# Minibinder swaps against a thiamine-binding protein domain

The target is a thiamine-binding protein domain-containing protein from Thermodesulfobacteriota.

Target sequence: MSCVATFSLFPLERPDQGSFAPYVARTIEIVRESGLPHELGAMGTVLEGEFDEIMATIKRCHDDMRKGCGRVYLNLTVDSRSGGAGRMRDKVESVGELLK

Starting binder sequence: GEVLYRLDIEAERDADGDVEVVEVLRDANGNVLEEEPPRIPEKDDDGDLPPFQVADAIAQHMAAMAEEQGYVITLEYRVDDDGNVYVTMTIRSQ

Predicted starting complex, target first:
């Protein structure tokens, strides 16, 4: 495991008022299909893995969203190193995983 | 449920016409956990992407992401006299 990435990807165009749910569901599905360790969160999604695997997963998310949205925003940070933990993962583990 | 986090989203149009957004995630005690200052450029000359639309898109998308994880979300909006937009997202356990 050599990278921890955090990304947020959202449409800036609202083709149908009041519903981002289909785009959220599709992004989550793609992340889950990747098989990469991940954490879903409000500030973004954390992915862990090889750089190429992470980028391919994020590219799939972007390309799929662009099929239905004319303008999207991607914020991406990558900590590329051997064996590490992202700040978002620590926050989620401290609270979210203890509550069901 | 119990308040776990608050996410503050602030959006304004800068002098170049870009929409500047600041997102701050805090724990229940108000401690900053993460801060992201994205900038959404306007490449065209019209600048028709209002700060409220950007802040709302971000807030609604993030709320949907959190709701898919089982959290309960409350959104509170405020717009000041200069047109700057402030959104507070309160993230609670079920």
């Amino acid at each position: 495991m050599s990278c921890v990435a955090t990304f947020s990807l959202f449409p800036l165009e609202r083709p149908d008022q009041g519903s981002f749910a289909p785009y959220v569901a599709r992004t989550i599905e793609i992340v889950r299909e990747s098989g990469l360790p991940h954490e879903l969160g409000a500030m973004g999604t954390v992915l862990e893995g090889e750089f190429d695997e992470i980028m391919a997963t994020i590219k799939r998310c972007h390309d799929d969203m662009r099929k239905g949205c004319g303008r999207v925003y991607l914020n991406l940070t990558v900590d590329s190193r051997s064996g590490g933990a992202g700040r978002m993962r620590d926050k989620v583990e401290s609270v979210g995983e203890l509550l069901k | 449920g119990e308040v776990l986090y608050r996410l503050d989203i602030e959006a304004e149009r800068d002098a170049d016409g870009d929409v500047e957004v600041v997102e701050v995630l805090r724990d229940a005690n108000g401690n900053v956990l993460e801060e992201e200052p994205p900038r959404i450029p306007e490449k065209d000359d019209d600048g028709d992407l209002p700060p409220f639309q950007v802040a709302d898109a971000i807030a609604q998308h993030m709320a949907a992401m959190a709701e898919e994880q089982g959290y309960v979300i409350t959104l509170e909006y405020r717009v000041d006299d200069d047109g700057n937009v402030y959104v507070t997202m309160t993230i609670r356990s079920q």

Every structure and binding outcome here is a computed prediction, with no experimental measurement behind it.

## The binder's helix and its surroundings

Q: Does A64W, in the binder's helix, leave the target bound more firmly than the starting design does?

A: No, far less firmly, by prediction. Binder A64 rests against target V24, and with tryptophan the complex cannot be modelled reliably. The large ring probably does not fit where a methyl group sat. The starting design remains the running best.

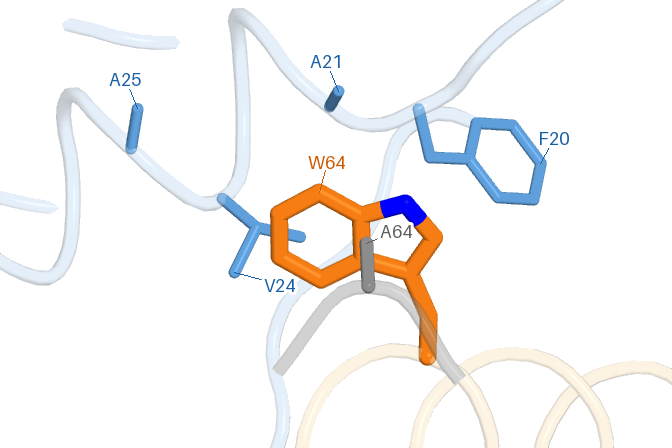
A64W near target F20, A21, V24 and A25, with the old side chain gray, the new one orange and target residues blue. Here and below, any dashes link polar atoms that lie close in one sampled model; the text follows the consensus of the predictions, so the two can differ.

Q: Which way does L49W, in a binder loop, shift affinity?

A: Downward; predicted affinity drops. Binder L49 only grazes target L12 and R71, and the mutant has no dependable placement. Tryptophan may crowd this edge, though such light contacts do not settle the cause.

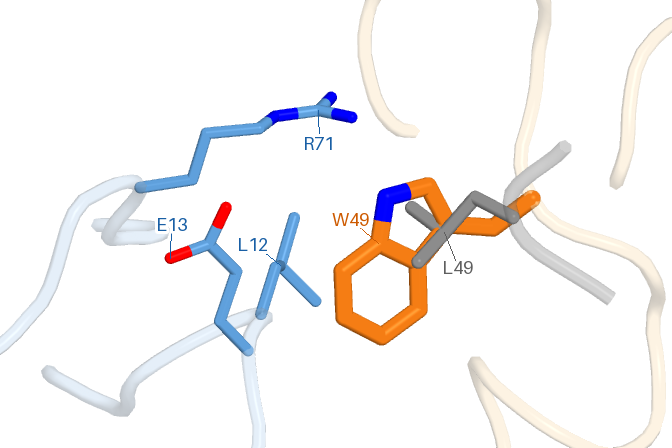
L49W near target L12, E13 and R71.

Q: If we introduce E23V in the second strand and Q69H in the helix, should the binder improve?

A: No, expect a decline. Binder E23 brushes target M43, while binder Q69 lies against target L40. The mutant's binding geometry is uncertain, and neither swap can be blamed alone.

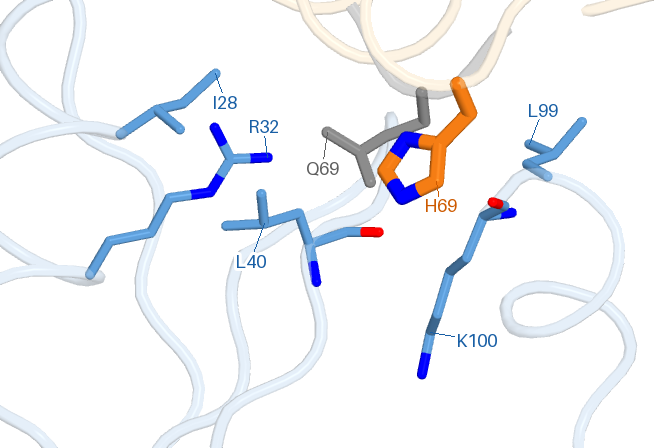
Q69H near target I28, R32 and L40.

Q: Do L4I in the first strand and H61N in the helix give a firmer hold than the running best?

A: No, the predicted hold is about as firm. Binder position 4 trades a faint touch on target L99 for one on K100. Binder N61 keeps the histidine's packing against target F10 and V24 but loses its hydrogen bond to the backbone of target L9. That bond appears dispensable in this pairing. Neither swap is kept.

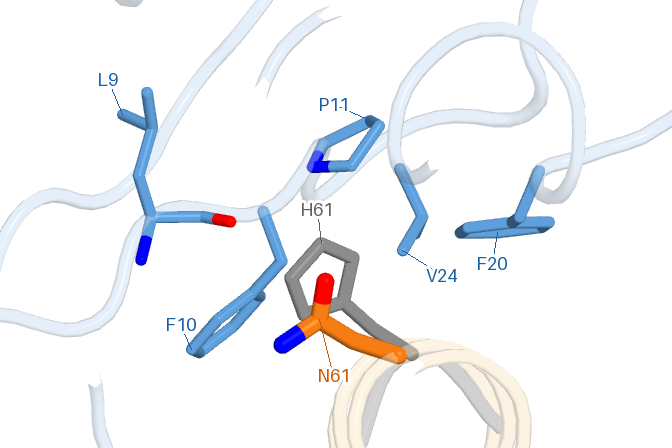
H61N near target L9, F10, F20 and V24.

Q: Predict the direction in which the helix swap E68Y moves affinity.

A: Upward; affinity is predicted to rise. Binder E68 packs against target I28. Tyrosine keeps that contact, extends to target R32 and L40, and hydrogen-bonds to R32. Its ring probably suits this largely nonpolar patch better than a carboxylate does. Among other adjustments, binder Q69 gains a hydrogen bond to the backbone of target L40. The E68Y mutant becomes the running best.

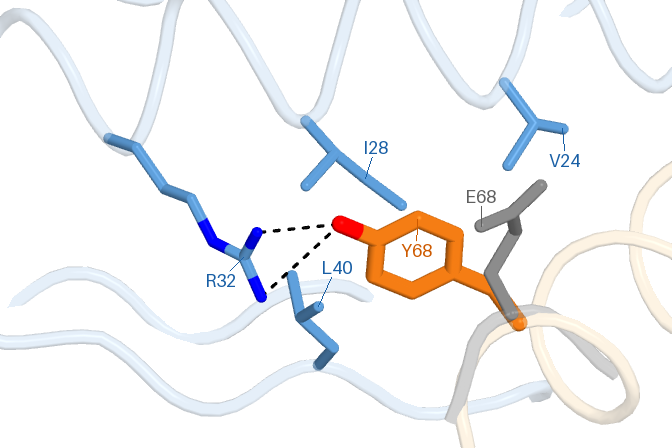
E68Y near target V24, I28, R32 and L40.

Q: Should we expect A57R, earlier in the helix, to improve the binder?

A: No, a decline is expected. Binder A57 nestles against target F10 and F20, and the arginine mutant yields no trustworthy arrangement. A long, charged side chain is plausibly hard to accommodate beside these rings.

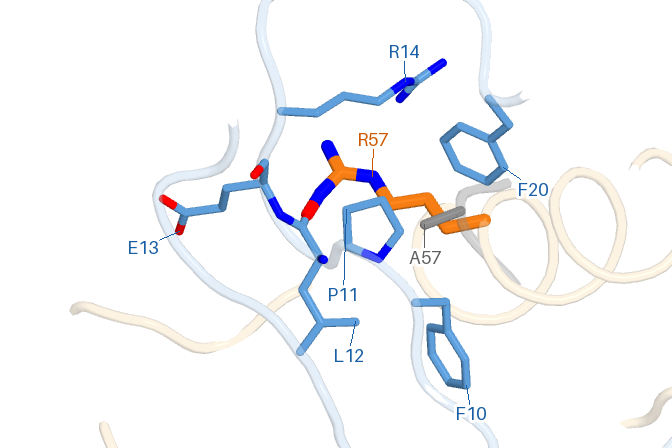
A57R near target F10, L12, R14 and F20.

## The target's F10, M43 and I28 surfaces

Q: Is the target held more firmly with E23R, in the binder's second strand?

A: No, about as firmly in the prediction. Where glutamate hardly reaches target M43, arginine packs against target F10 and M43 and hydrogen-bonds to target S8 and the M43 backbone. Other contacts come and go, and the backbone of binder P41 loses its hydrogen bond to target R71. Gains and losses may cancel, and the swap is not kept.

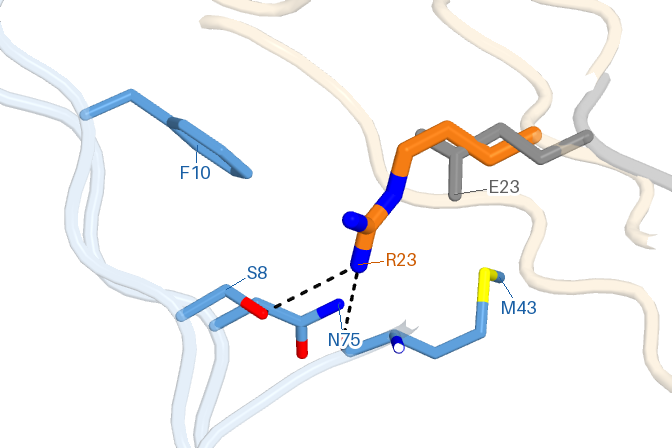
E23R near target S8, F10, M43 and N75.

Q: In which direction does Y68D, in the helix, move affinity?

A: Sharply downward, by prediction. Aspartate removes the ring that covers target I28, R32 and L40, and no reliable complex emerges. It is probably too short and too polar to cover this patch, despite the positive charge nearby.

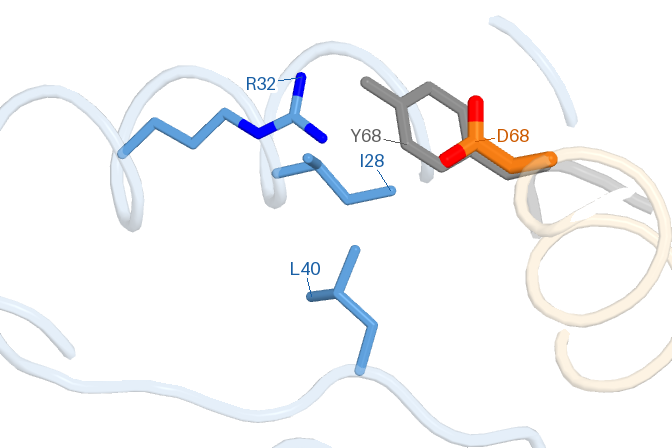
Y68D, laid onto the earlier design's pose, near target I28, R32 and L40.

Q: If we put A57G into the helix, should the binder improve?

A: No, expect it to worsen. Glycine deletes the methyl group that meets target F10 and F20, and the mutant's placement is uncertain. Lost packing and a more flexible helix could both contribute. With arginine also unfavorable, this position seems to suit a small side chain.

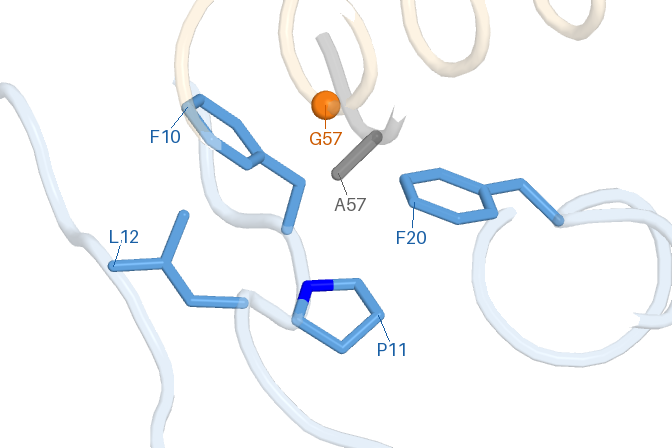
A57G near target F10, P11, L12 and F20.

Q: Do P38M in the third strand and Q69M in the helix leave the target more firmly bound?

A: Yes, firmer binding is predicted. Binder P38 only skims target Y73 and N75, whereas M38 packs against target F10 and Y73. Binder M69 gives up the glutamine's hydrogen bond to the backbone of target L40 and lies against target L40 and G41. Salt bridges also appear from binder E42 to target R71 and from binder D56 to target R14.

Flexible, nonpolar methionines may fit these surfaces well, but their separate contributions are unknown. Both join E68Y in the running best.

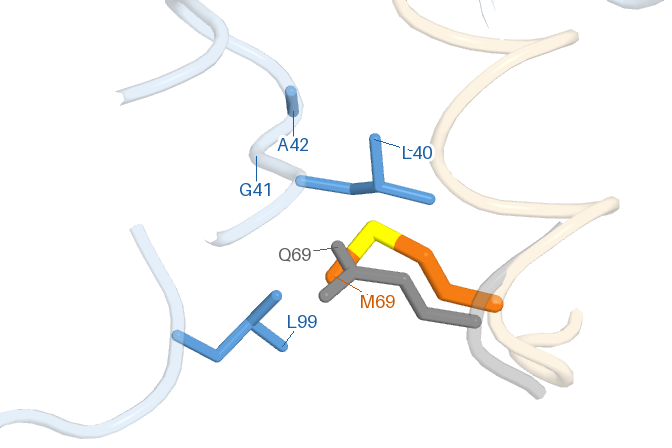
Q69M near target L40, G41, A42 and L99.

## The binder's third strand and helix end

Q: Predict how E34D, in the third strand, shifts affinity.

A: In neither direction; predicted affinity is about unchanged. Binder E34 leans on target M43, while the shorter aspartate only grazes target M43 and L98. That packing seems to contribute little, and E34 stays.

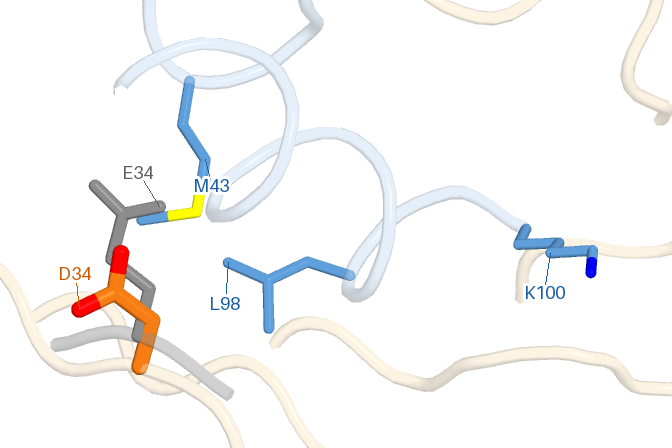
E34D near target M43, L98 and K100.

Q: Would L33R, on the same strand, be expected to improve the binder?

A: No, expect no meaningful change. Neither leucine nor arginine makes a lasting contact with the target in this comparison, which may explain why such different chemistry is tolerated. The swap is not kept.

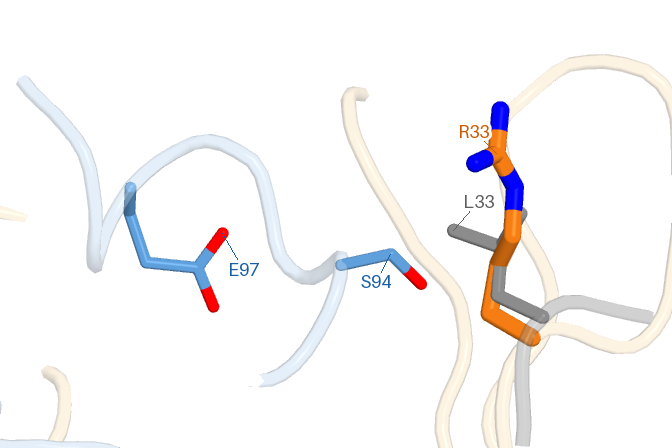
L33R near target S94 and E97.

Q: Does the helix swap Y68I grip the target more firmly than the running best?

A: No, the modelled grip is about the same. Isoleucine loses the tyrosine's contacts with target R32 and L40, hydrogen bond included, but keeps target I28 and adds V24 and A25. Set beside the poorer glutamate and aspartate, this suggests that nonpolar coverage matters more than the bond to R32. Binder Y68 stays.

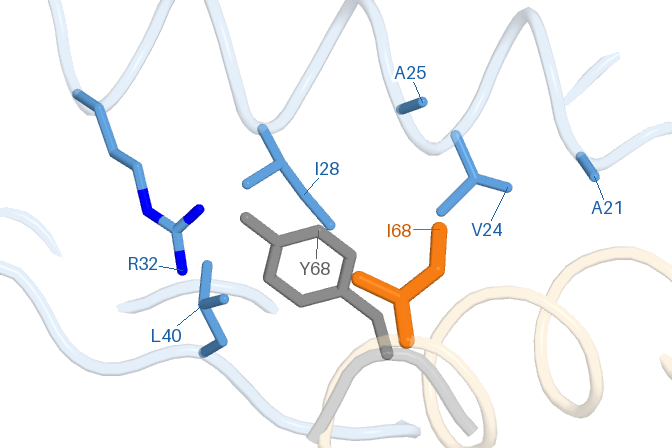
Y68I near target V24, A25, I28, R32 and L40.

Q: Which way does affinity go with I40M, in the third strand?

A: Neither way, by prediction. Methionine preserves the isoleucine's packing against target L12 and Y73 and also reaches target F10. Meanwhile, binder E42 loses its salt bridge to target R71, possibly offsetting the gain. The running best keeps I40.

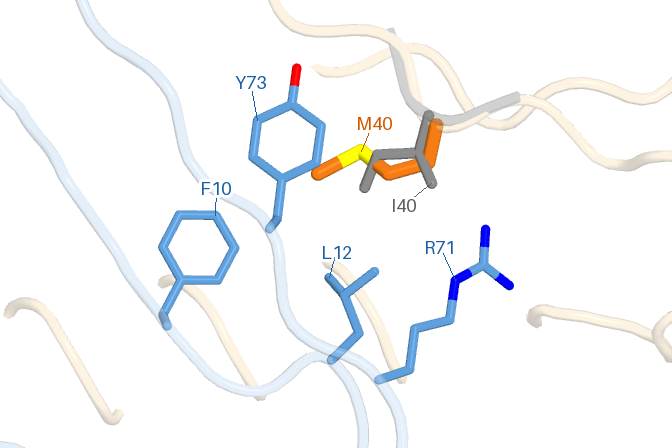
I40M near target F10, L12, R71 and Y73.

## Along the helix face

Q: If we introduce Y68D and M69Y together, should we expect a better binder?

A: No, expect a decline. Binder D68 forms a salt bridge with target R32 but gives up packing against target I28 and L40. Binder Y69 keeps contact with target L40, trades target G41 for E39, and hydrogen-bonds to the L40 backbone. These additions apparently fail to replace the lost coverage. That reading fits Y68D alone, although the effect of M69Y is not isolated.

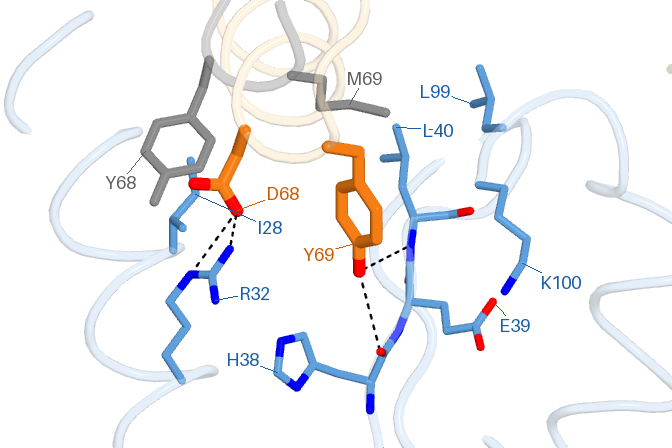
Y68D and M69Y near target I28, R32, E39 and L40.

Q: Do the helix swaps A57R and A64I leave the target bound more firmly?

A: No, less firmly, according to the prediction. Binder R57 retains contact with target F20 and adds packing and a backbone hydrogen bond at target L12. It also brings its positive charge close to target R14, whose salt bridge to binder D56 disappears. Binder I64 touches target A21 as well as V24. Repulsion is a plausible cause, consistent with A57R alone, while the isoleucine's own effect is unknown.

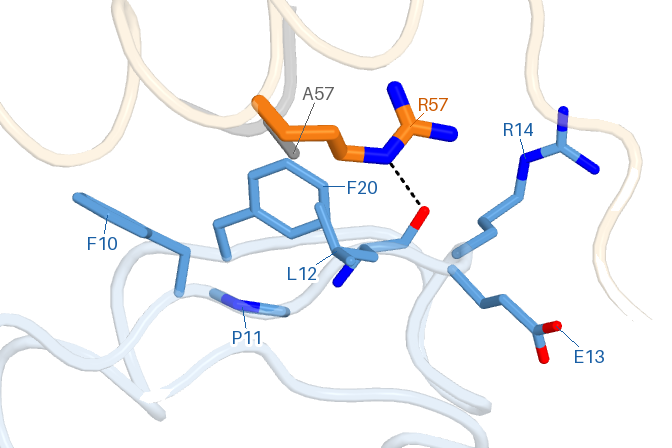
A57R near target L12, R14 and F20.

Q: Predict the direction in which M62N, in the helix, shifts affinity.

A: Upward; computed affinity rises. Binder M62 contacts target A42 and M43, while asparagine retains only A42. Elsewhere, binder M38 gains target N75, binder H61 loses target V24, and binder D56 loses its salt bridge to target R14. These contacts do not readily explain the improvement, though a smaller side chain might let the binder settle differently. The swap is carried forward.

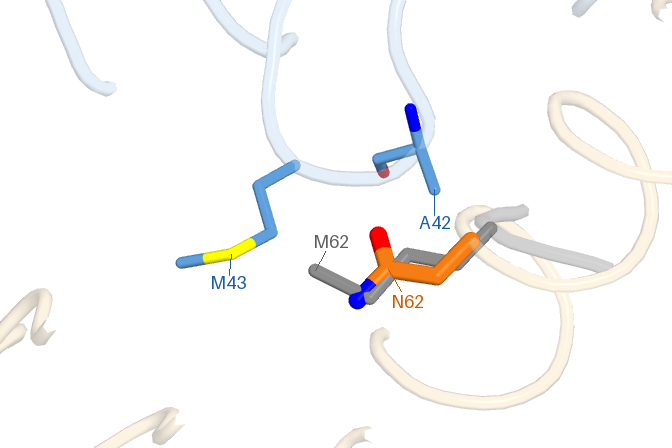
M62N near target A42 and M43.

## The whole interface

The best design overall combines P38M, M62N, E68Y and Q69M. It is predicted to bind far better than the start, and its interface is modelled with confidence.

Final binder sequence: GEVLYRLDIEAERDADGDVEVVEVLRDANGNVLEEEPMRIPEKDDDGDLPPFQVADAIAQHNAAMAEYMGYVITLEYRVDDDGNVYVTMTIRSQ

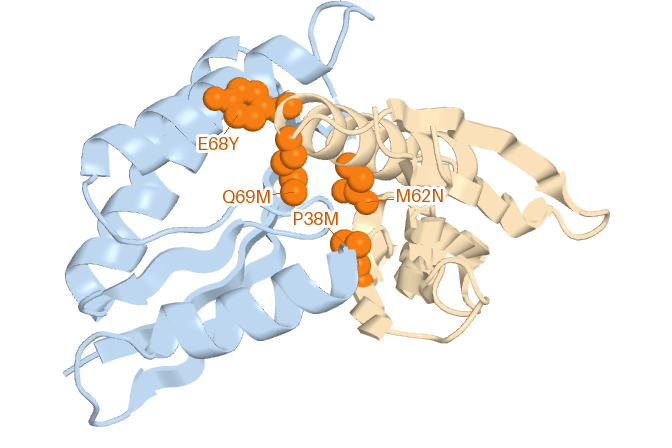
The final complex, with the target pale blue, the binder pale orange and side chains that differ from the start as orange spheres.

The predictions favor a binder helix that covers target F10, F20, V24, I28 and L40. Alanine suits binder positions 57 and 64, facing target F20 and V24, while binder I58, H61 and M65 supply packing around them. Binder position 68 does best with a sizeable hydrophobic surface, from tyrosine or isoleucine, against target I28. At binder position 62, beside target A42, asparagine is preferred to methionine.

Methionines at binder positions 38 and 69 are favored as a pair, the first against target F10 and Y73 and the second against target L40 and G41. The strands extend the modelled interface, with binder L7 and L25 on target M43, binder I40 on target L12 and Y73, and binder Y5 along target L98 to K100.

The predictions disfavor tryptophan at binder positions 49 and 64, arginine or glycine at 57, an acidic side chain at 68, and the pairing of E23V with Q69H. Overall, they favor well-fitted nonpolar coverage, and an added hydrogen bond or salt bridge does not by itself signal a better binder.